# Nanobody Design Against a Bacterial Adenine-Specific DNA Methyltransferase

Target, a bacterial adenine-specific DNA methyltransferase (possibly one domain): MKRTNTELARNLRREQTPAERLLWNHLNAKQLGSLKFRRQHPIGDYIVDFVCPAKLLIIELDGGQHDEANNRINDAQRAKVLEAMGYQVIRFWNSEVLQNPEGVILVIRQCLGFVE

Starting nanobody, numbered sequentially rather than by an antibody scheme: QVQLVESGGGSVQAGGSLRLSCAASGSISSIKWMGWFRQAPGKEREGVAALLTGIGYKYYADSVKGRFTVSLDNAKNTVYLQMNSLKPEDTALYYCAAREDTYLSVAIPSLYDYWGQGTQVTVSA

Computed backbone of the complex, before any changes:
């Protein structure tokens, strides 16, 4: 399947947000159970914010209060496509990551199968 | 659309137990959070307990931790709230609610897309 140049170009131009940097600081270098995460990784026609390929876990961060209704519809459709490919998709607001990183990491650890 | 139907409410004495049920029907495959809110007269609706489907992550309000347990029966598409050691302050109208996203702001009613009609729980001293 061929990724469109427009979608790829749009995703590659997006600056990494403070929330994305904060979360990556917790995920990189196999910090969670020696599992490898990748950021800005292509899957199908999409570039996902974070993925753990070994566990088929995709993590998406959202900041868009603007166009909130349209974003929810598009995010649901995107998630259904990725889930049909075998992935589990979880989403967090940027503000949740910045304001409650411990809660975010707890959910991620549970998605990876760790006992808390 | 998703329909939620609660049952299991009633009156009990303090220290007693009740189990609430919420049967979900309709387009339920997209539901990510299912849970329980409650509203006492003159109070705002507050989150009680909820479960993130698929992975089973559970949320509990501090006031109910250790006494209430939320669970899901996937075969019946039914979420349960087991309420033990009930107190008079647990008296409220209990609502089942569901939402299609995975965001962590679990106890915010405005983020839930679907609601049941509510079932009354009354705990006498």
């Amino acid at each position: 399947m061929k990724r469109t140049n427009t979608e790829l170009a749009r995703n590659l131009r997006r600056e990494q947000t403070p929330a994305e940097r904060l979360l990556w600081n917790h995920l990189n270098a196999k910090q969670l159970g020696s599992l490898k995460f990748r950021r800005q990784h292509p899957i199908g026609d999409y570039i996902v914010d974070f993925v753990c390929p070994a566990k088929l876990l995709i993590i998406e961060l959202d900041g868009g209060q603007h166009d909130e209704a349209n974003n929810r519809i598009n995010d649901a459709q995107r998630a259904k496509v990725l889930e049909a490919m075998g992935y589990q998709v979880i989403r967090f607001w940027n503000s949740e990551v910045l304001q409650n990183p411990e809660g975010v990491i707890l959910v991620i650890r549970q998605c990876l199968g760790f006992v808390e | 659309q998703v329909q939620l139907v609660e049952s299991g409410g009633g009156s009990v004495q303090a220290g007693g137990s009740l189990r609430l049920s919420c049967a979900a029907s309709g387009s339920i495959s997209s539901i990510k959070w299912m849970g329980w809110f409650r509203q006492a007269p003159g109070k705002e609706r507050e989150g009680v307990a909820a479960l993130l489907t698929g992975i089973g992550y559970k949320y509990y309000a501090d006031s109910v931790k250790g006494r209430f347990t939320v669970s899901l029966d996937n075969a019946k598409n039914t979420v349960y709230l087991q309420m033990n050691s009930l107190k008079p302050e647990d008296t409220a109208l209990y609502y089942c609610a569901a939402r299609e996203d995975t965001y962590l702001s679990v106890a915010i009613p405005s983020l839930y897309d679907y609601w049941g009609q509510g079932t009354q729980v009354t705990v006498s001293a």

All structures and outcomes described here were computed predictions, not measurements.

## Round 1

The binder received Ile55Val, Tyr57Lys and Leu104Ile. Ile55 had packed against target Cys111, and Tyr57 against target Leu106, Val107 and Gln110. Leu104 had touched target Phe92, Val104 and Val107, while its backbone hydrogen-bonded to Glu96.

Scoring placed this variant below the baseline, here the starting design, in predicted binding. No reliable pose emerged, and it was discarded. Shortening one side chain, charging another and moving the branch point of a third may have spoiled the fit to this largely nonpolar surface.

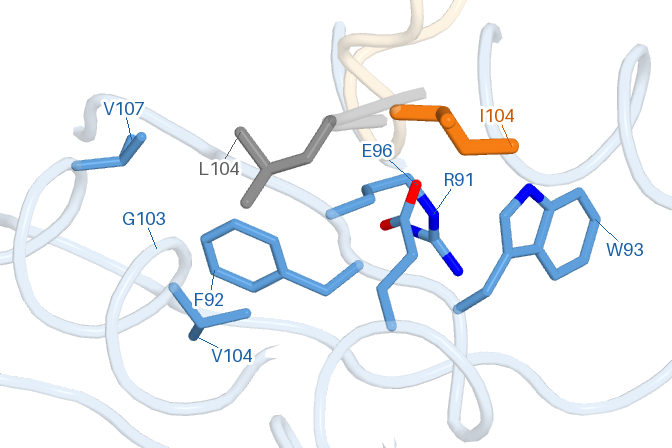
Leu104Ile overlaid on the earlier pose near target Phe92, Glu96, Val104 and Val107, with the old side chain gray, the new one orange and target residues blue. Each close-up shows one of several predicted models, with close polar atoms joined by dashes; a bond that most other predictions lack is treated as absent in the text.

## Round 2

Tyr57Asn in CDR2 was combined with Tyr103Gln and Ser105His in CDR3. Tyr57 had rested on the target's Val107 region. Tyr103 had hydrogen-bonded to target Asp62 and packed against Arg91, Phe92 and Trp93, and Ser105 had hydrogen-bonded to target Glu96.

According to the structural model, these substitutions decreased binding, and the baseline stood. The variant could not be placed with confidence, perhaps because small amides could not replace the broad packing surfaces of the tyrosines.

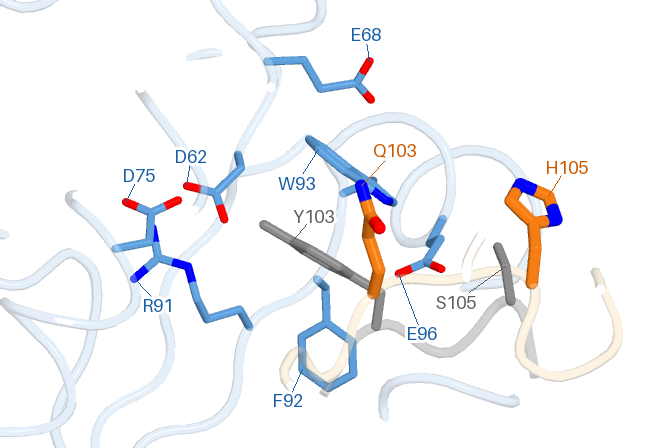
Tyr103Gln and Ser105His overlaid on the earlier pose near target Asp62, Arg91, Trp93 and Glu96.

## Round 3

This round introduced Ile55Leu, Thr102Asn and Leu104Tyr. Binder Ile55 had touched target Cys111, Thr102 had packed on target Ile90 and hydrogen-bonded to the Arg91 backbone, and Leu104 had lain against target Phe92, Val104 and Val107.

The predicted outcome was a large gain in binding, and the variant became the baseline. In a shifted pose, Leu55 reached target Leu57, Gln88 and Ile90 as well as Cys111. Asn102 hydrogen-bonded to the target's Val89 backbone and to Arg91, while Tyr104 packed on Phe92, Glu96 and Val107. The backbones of both new CDR3 residues paired with that of Arg91.

Elsewhere, binder Leu52 met target Ile90, the Lys58 backbone bonded to target Gln110, and Tyr103 bonded to target Asp75. Tyr57 left target Leu106, Tyr103 left Phe92, and Ser105 lost its backbone bond to Glu96. Pairing along the target strand, with wider nonpolar packing, probably explained the gain, although no substitution was isolated.

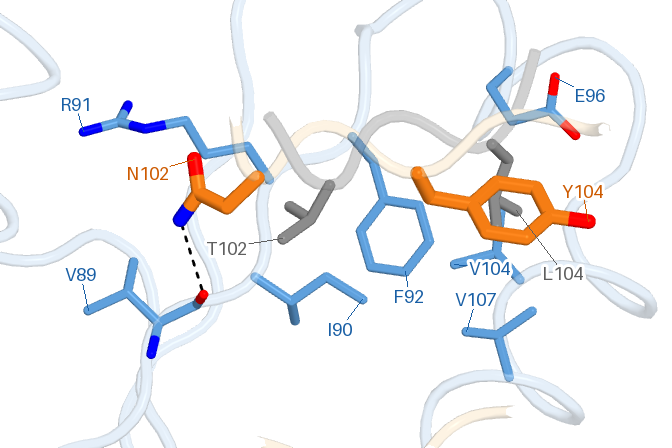
Leu104Tyr and Thr102Asn beside target Val89, Arg91, Phe92, Glu96 and Val107.

## Round 4

Lys58Pro and Tyr103His were tested together. The binder's Lys58 backbone had bonded to target Gln110, while Tyr103 had bonded to target Asp62 and Asp75 and packed on Arg91 and Trp93.

Binding was evaluated for the pair, which was predicted to hurt it severely. No dependable pose resulted, and neither was kept. Proline lacks a backbone NH and restricts loop geometry, while histidine may have been too short to reach the aspartates.

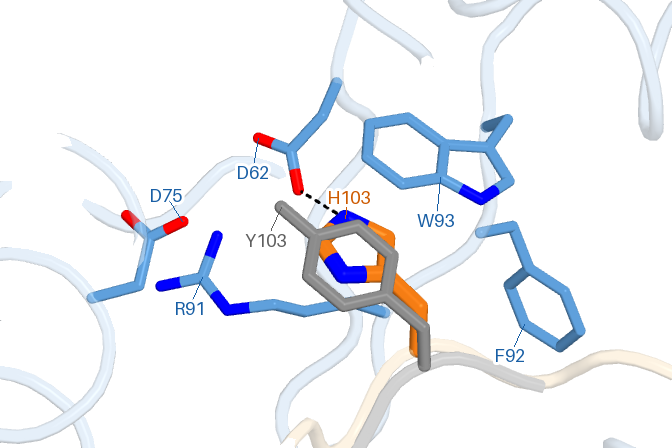
Tyr103His with target Asp62, Asp75, Arg91 and Trp93.

## Round 5

The next CDR3 substitutions were Asn102Thr, Tyr103Phe and Leu111Tyr. Asn102 had bonded to target Val89 and Arg91, Tyr103 had bonded to the target aspartates, and Leu111 had only grazed target His66.

There was reason to expect much weaker binding, so the baseline was retained. Thr102 kept the backbone pairing with Arg91 but merely packed on Val89. Phe103 occupied the tyrosine's site without its hydrogen bonds, and binder Leu55 and Lys58 lost their respective contacts with target Ile90 and Gln110. New interactions, including bonds from Tyr111 to target Glu68 and Arg72, did not compensate. The missing amide and hydroxyl were plausible causes.

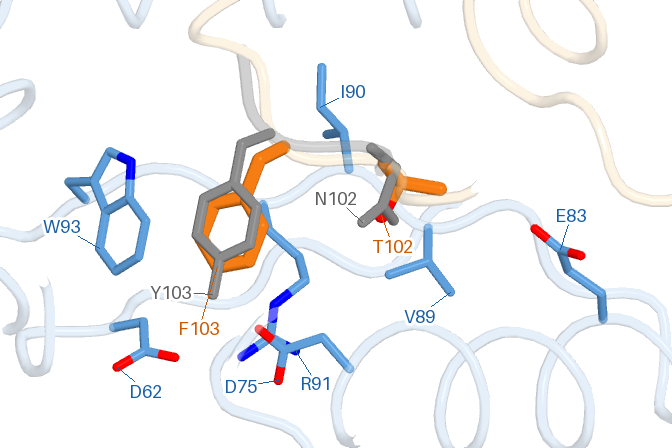
Tyr103Phe and Asn102Thr near target Asp62, Asp75, Val89 and Arg91.

## Round 6

Lys58Thr, Asn102Gln and Tyr103Ile altered the binder residues that had bonded, respectively, to target Gln110, the Val89–Arg91 strand, and Asp62 and Asp75.

Had this set been adopted, the model indicated, the target would have been held far more weakly. Thr58 only brushed Gln110. Gln102 bonded to target Glu83 instead of the strand, suggesting that its extra length misplaced the amide. Ile103 still packed near Arg91 and Trp93 but could not bond to the aspartates. A new salt bridge from binder Asp101 to target Arg91 did not rescue the variant.

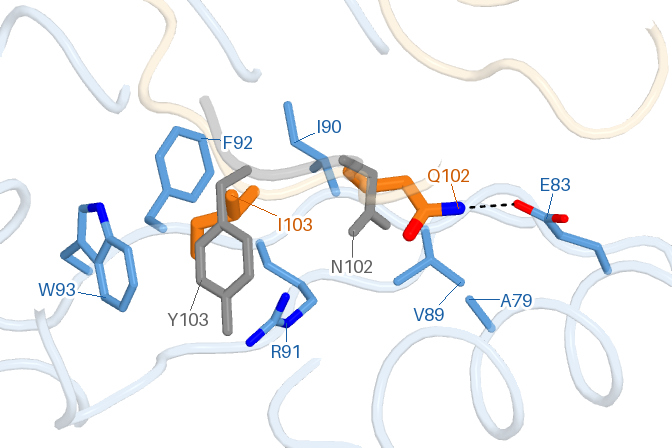
Tyr103Ile and Asn102Gln near target Glu83, Val89, Arg91 and Trp93.

## Round 7

Leu52Phe and Gly56Asn were made in CDR2. Leu52 had packed on target Ile90, and Gly56 had made marginal contact with target Gln110.

Scoring placed the pair above the baseline in predicted binding, and both were carried forward. Phe52 still packed on Ile90, while Asn56 lightly touched target Gln110, Cys111 and Gly113. Slightly fuller surface coverage may have helped, but the contacts did not clearly explain the gain.

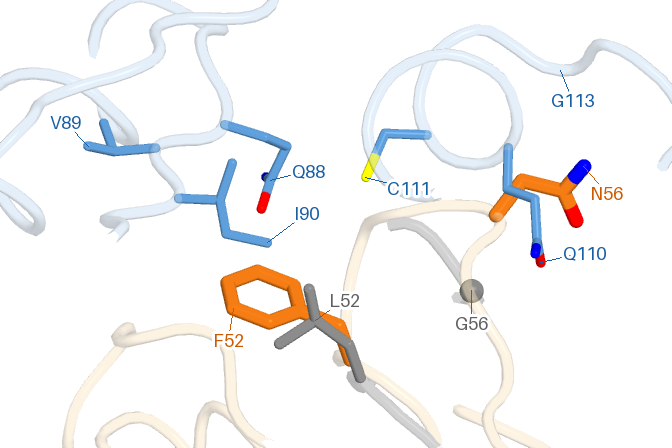
Leu52Phe and Gly56Asn near target Ile90, Gln110, Cys111 and Gly113.

## Round 8

Phe52Gly, Ser105Gly and Ala107Gly each removed a binder side chain. Phe52 had packed on target Ile90, whereas the others had no persistent target contact.

According to the structural model, binding was essentially unaffected, and the baseline stayed. None of the glycines engaged the target steadily. Binder Trp33 now covered Ile90, and Asn56 packed on target Cys111 and made a backbone hydrogen bond with Gln88. These gains may have offset lost packing by Phe52, Leu55 and Asn102.

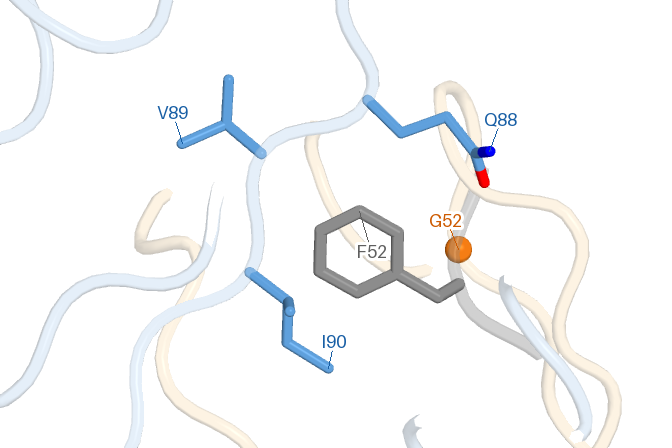
Phe52Gly beside target Gln88, Val89 and Ile90.

## Round 9

This round combined Lys32His, Asn102Asp and Tyr104Trp. Lys32 in CDR1 had formed a salt bridge with target Glu83, and Asn102 had bonded to the target strand. Tyr104 had paired with target Arg91 and packed on Ile90, Phe92, Glu96 and Val107.

The computed outcome was a large loss of binding, without a credible pose, and the set was dropped. Mostly neutral histidine would weaken the salt bridge, aspartate lacks asparagine's side-chain donor, and tryptophan may have been too bulky.

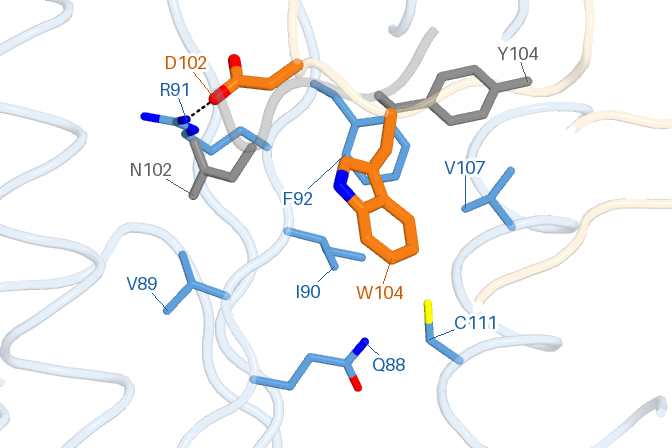
Tyr104Trp and Asn102Asp near target Val89, Ile90, Arg91, Phe92 and Val107.

## Round 10

Val106Pro and Ala107Gly changed binder CDR3 residues that had no stable contact with the target.

Binding was evaluated for the pair, which was predicted neither to help nor to hurt appreciably, leaving the baseline in place. The new residues also made no lasting contact, which probably explained the tolerance.

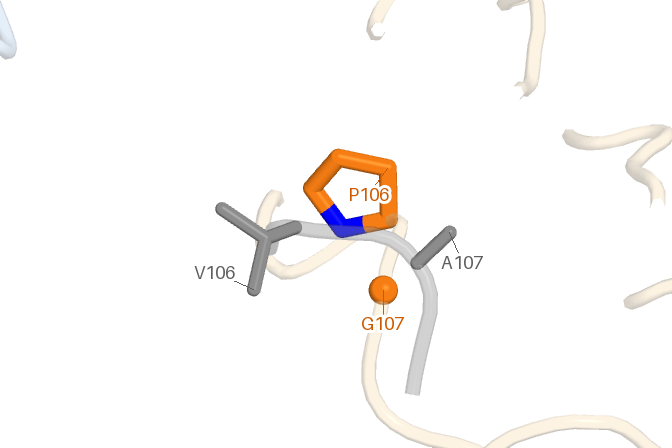
Val106Pro and Ala107Gly, with no target residue close enough to be drawn.

## Round 11

Asn102Asp, Tyr103Asn and Ser105Asn were introduced together. Binder Asn102 had bonded to the target's Val89 and Arg91 backbone, Tyr103 had reached target Asp62 and Asp75, and Ser105 had lacked a steady partner.

There was reason to expect far weaker binding, and the variant, whose placement was uncertain, was rejected. Asp102 probably could not reproduce the amide's bonding, while Asn103 offered neither tyrosine's reach nor its ring.

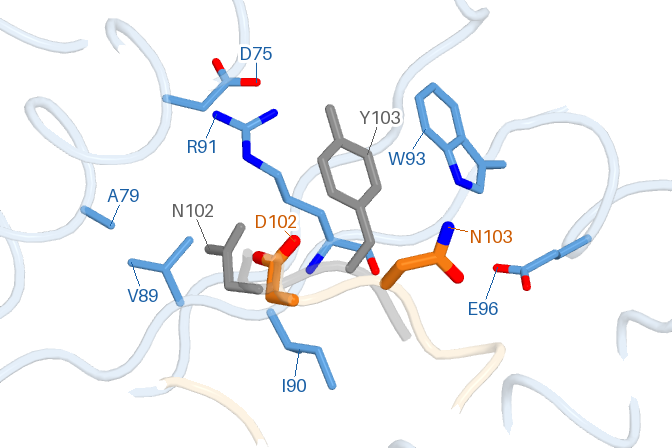
Tyr103Asn and Asn102Asp overlaid on the earlier pose near target Asp75, Val89, Arg91 and Trp93.

## Round 12

The binder next received Asn102Gly, Tyr104Leu and Ser105Gly. Asn102 and Tyr104 had paired with target Arg91, with Tyr104 also covering Phe92 and Val107. Ser105 had made no consistent contact.

Had these been adopted, the predicted hold on the target would have been much weaker, and no convincing pose was found. Since Ser105Gly had been tolerated in round 8, losing the amide at 102, the ring at 104, or both was the likelier cause.

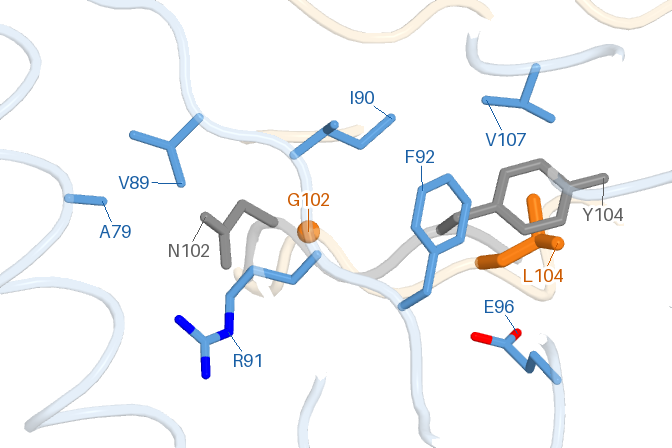
Tyr104Leu and Asn102Gly near target Val89, Arg91, Phe92 and Val107.

## Round 13

Gly54His, Tyr57Arg and Tyr103Trp were combined. Binder Gly54 had skimmed target Gln88, Tyr57 had packed on target Val107 and Gln110, and Tyr103 had bonded to the target aspartates.

Scoring placed the variant far below the baseline in predicted binding, and it was set aside with its pose unresolved. Tryptophan preserved aromatic character but not the hydroxyl, and arginine put charge beside a nonpolar patch. Either, or crowding by His54, could have contributed.

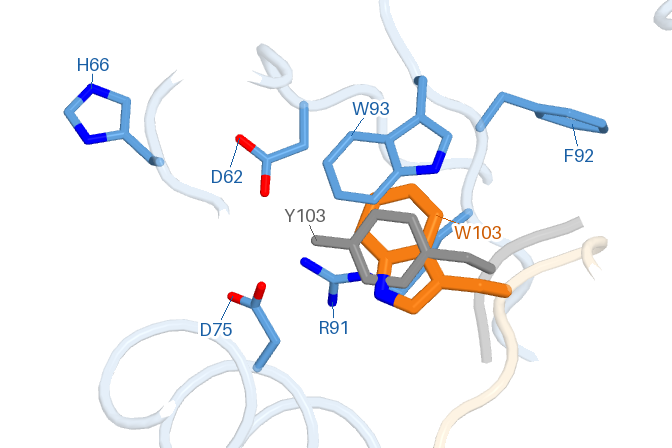
Tyr103Trp with target Asp62, Asp75, Arg91 and Trp93.

## Round 14

Phe52Gly was paired with Val106Pro. Binder Phe52 had rested on target Ile90, while Val106 had no regular target partner.

According to the structural model, binding remained about the same, so the baseline was unchanged. Neither new residue held a steady contact. Binder Asn56 again engaged target Gln88 and Cys111, while Leu55 left target Leu57 and Cys111, and Asn102 lost its bond to Val89. CDR2 apparently could rearrange to accommodate the missing ring.

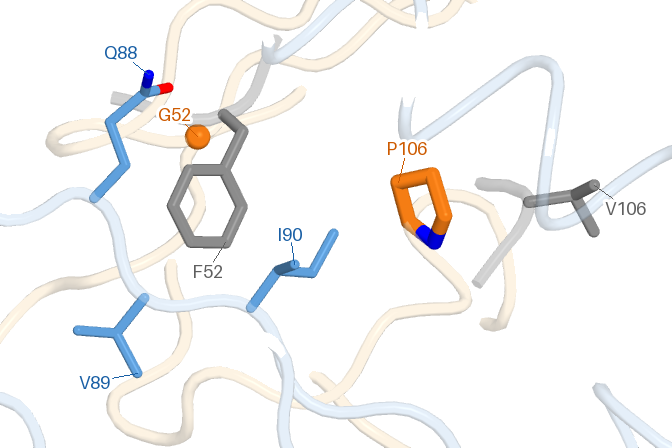
Phe52Gly and Val106Pro, with target Gln88, Val89 and Ile90.

## Round 15

This round tested Phe52Tyr, Gly54Ser and Tyr103Lys. Binder Phe52 had touched target Ile90, Gly54 had lain just beside target Gln88, and Tyr103 had bonded to target Asp62 and Asp75 while packing on Arg91 and Trp93.

The predicted outcome was a large loss of binding, with no trustworthy pose, and the baseline was kept. Although lysine could in principle pair with the aspartates, it lacked the ring and may have been repelled by Arg91. The CDR2 substitutions could also have contributed.

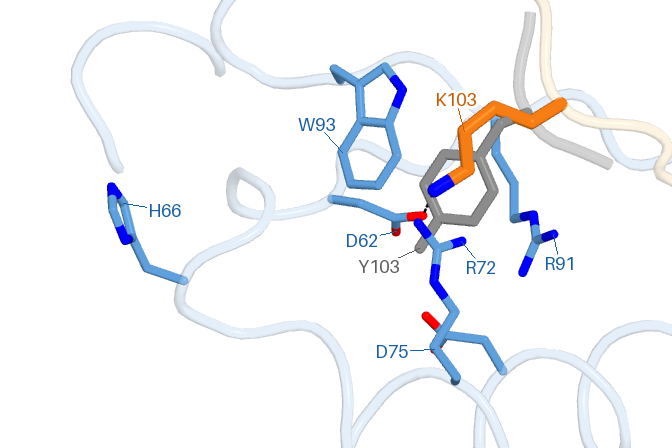
Tyr103Lys with target Asp62, Arg72, Asp75, Arg91 and Trp93.

## The resulting design

The best design was that of round 7, carrying Leu52Phe, Ile55Leu, Gly56Asn, Thr102Asn and Leu104Tyr. It had a confidently modelled interface and was predicted to bind far better than the starting nanobody.

Its sequence was: QVQLVESGGGSVQAGGSLRLSCAASGSISSIKWMGWFRQAPGKEREGVAALFTGLNYKYYADSVKGRFTVSLDNAKNTVYLQMNSLKPEDTALYYCAAREDNYYSVAIPSLYDYWGQGTQVTVSA

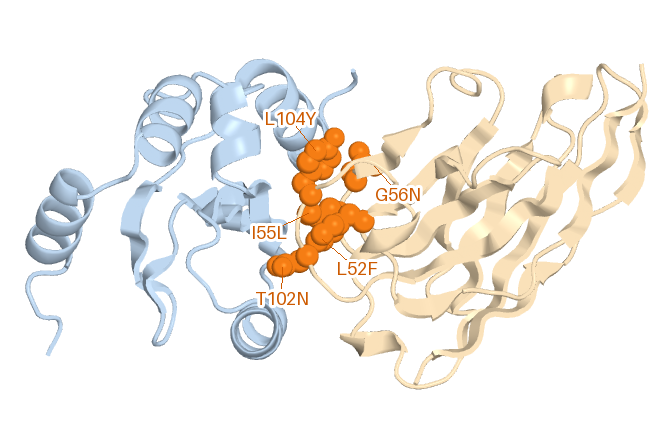
The whole final complex, with the target pale blue, the binder pale orange and side chains differing from the start as orange spheres.

## What the target wants from a binder

The predictions favored a CDR3 paired with the target's Val89–Arg91 strand. This involved a short neutral amide at binder position 102, a tyrosine at 103 bonding to target Asp62 and Asp75, and a tyrosine at 104 covering target Ile90, Phe92 and Val107. Around this core, they favored binder Leu55 against target Ile90 and Cys111, Tyr57 against target Val107 and Gln110, and positively charged Lys32 opposite target Glu83. Phe52 and Asn56 helped as a pair, although position 52 tolerated glycine and binder positions 105–107 accepted the glycine or proline substitutions tried.

The predictions disfavored changing the length or charge of Asn102, replacing Tyr103 or Tyr104 even with another aromatic residue, and placing charged or small polar residues at binder position 57. Because substitutions were always tested in groups, these preferences remained inferences, best supported at positions 102 and 103.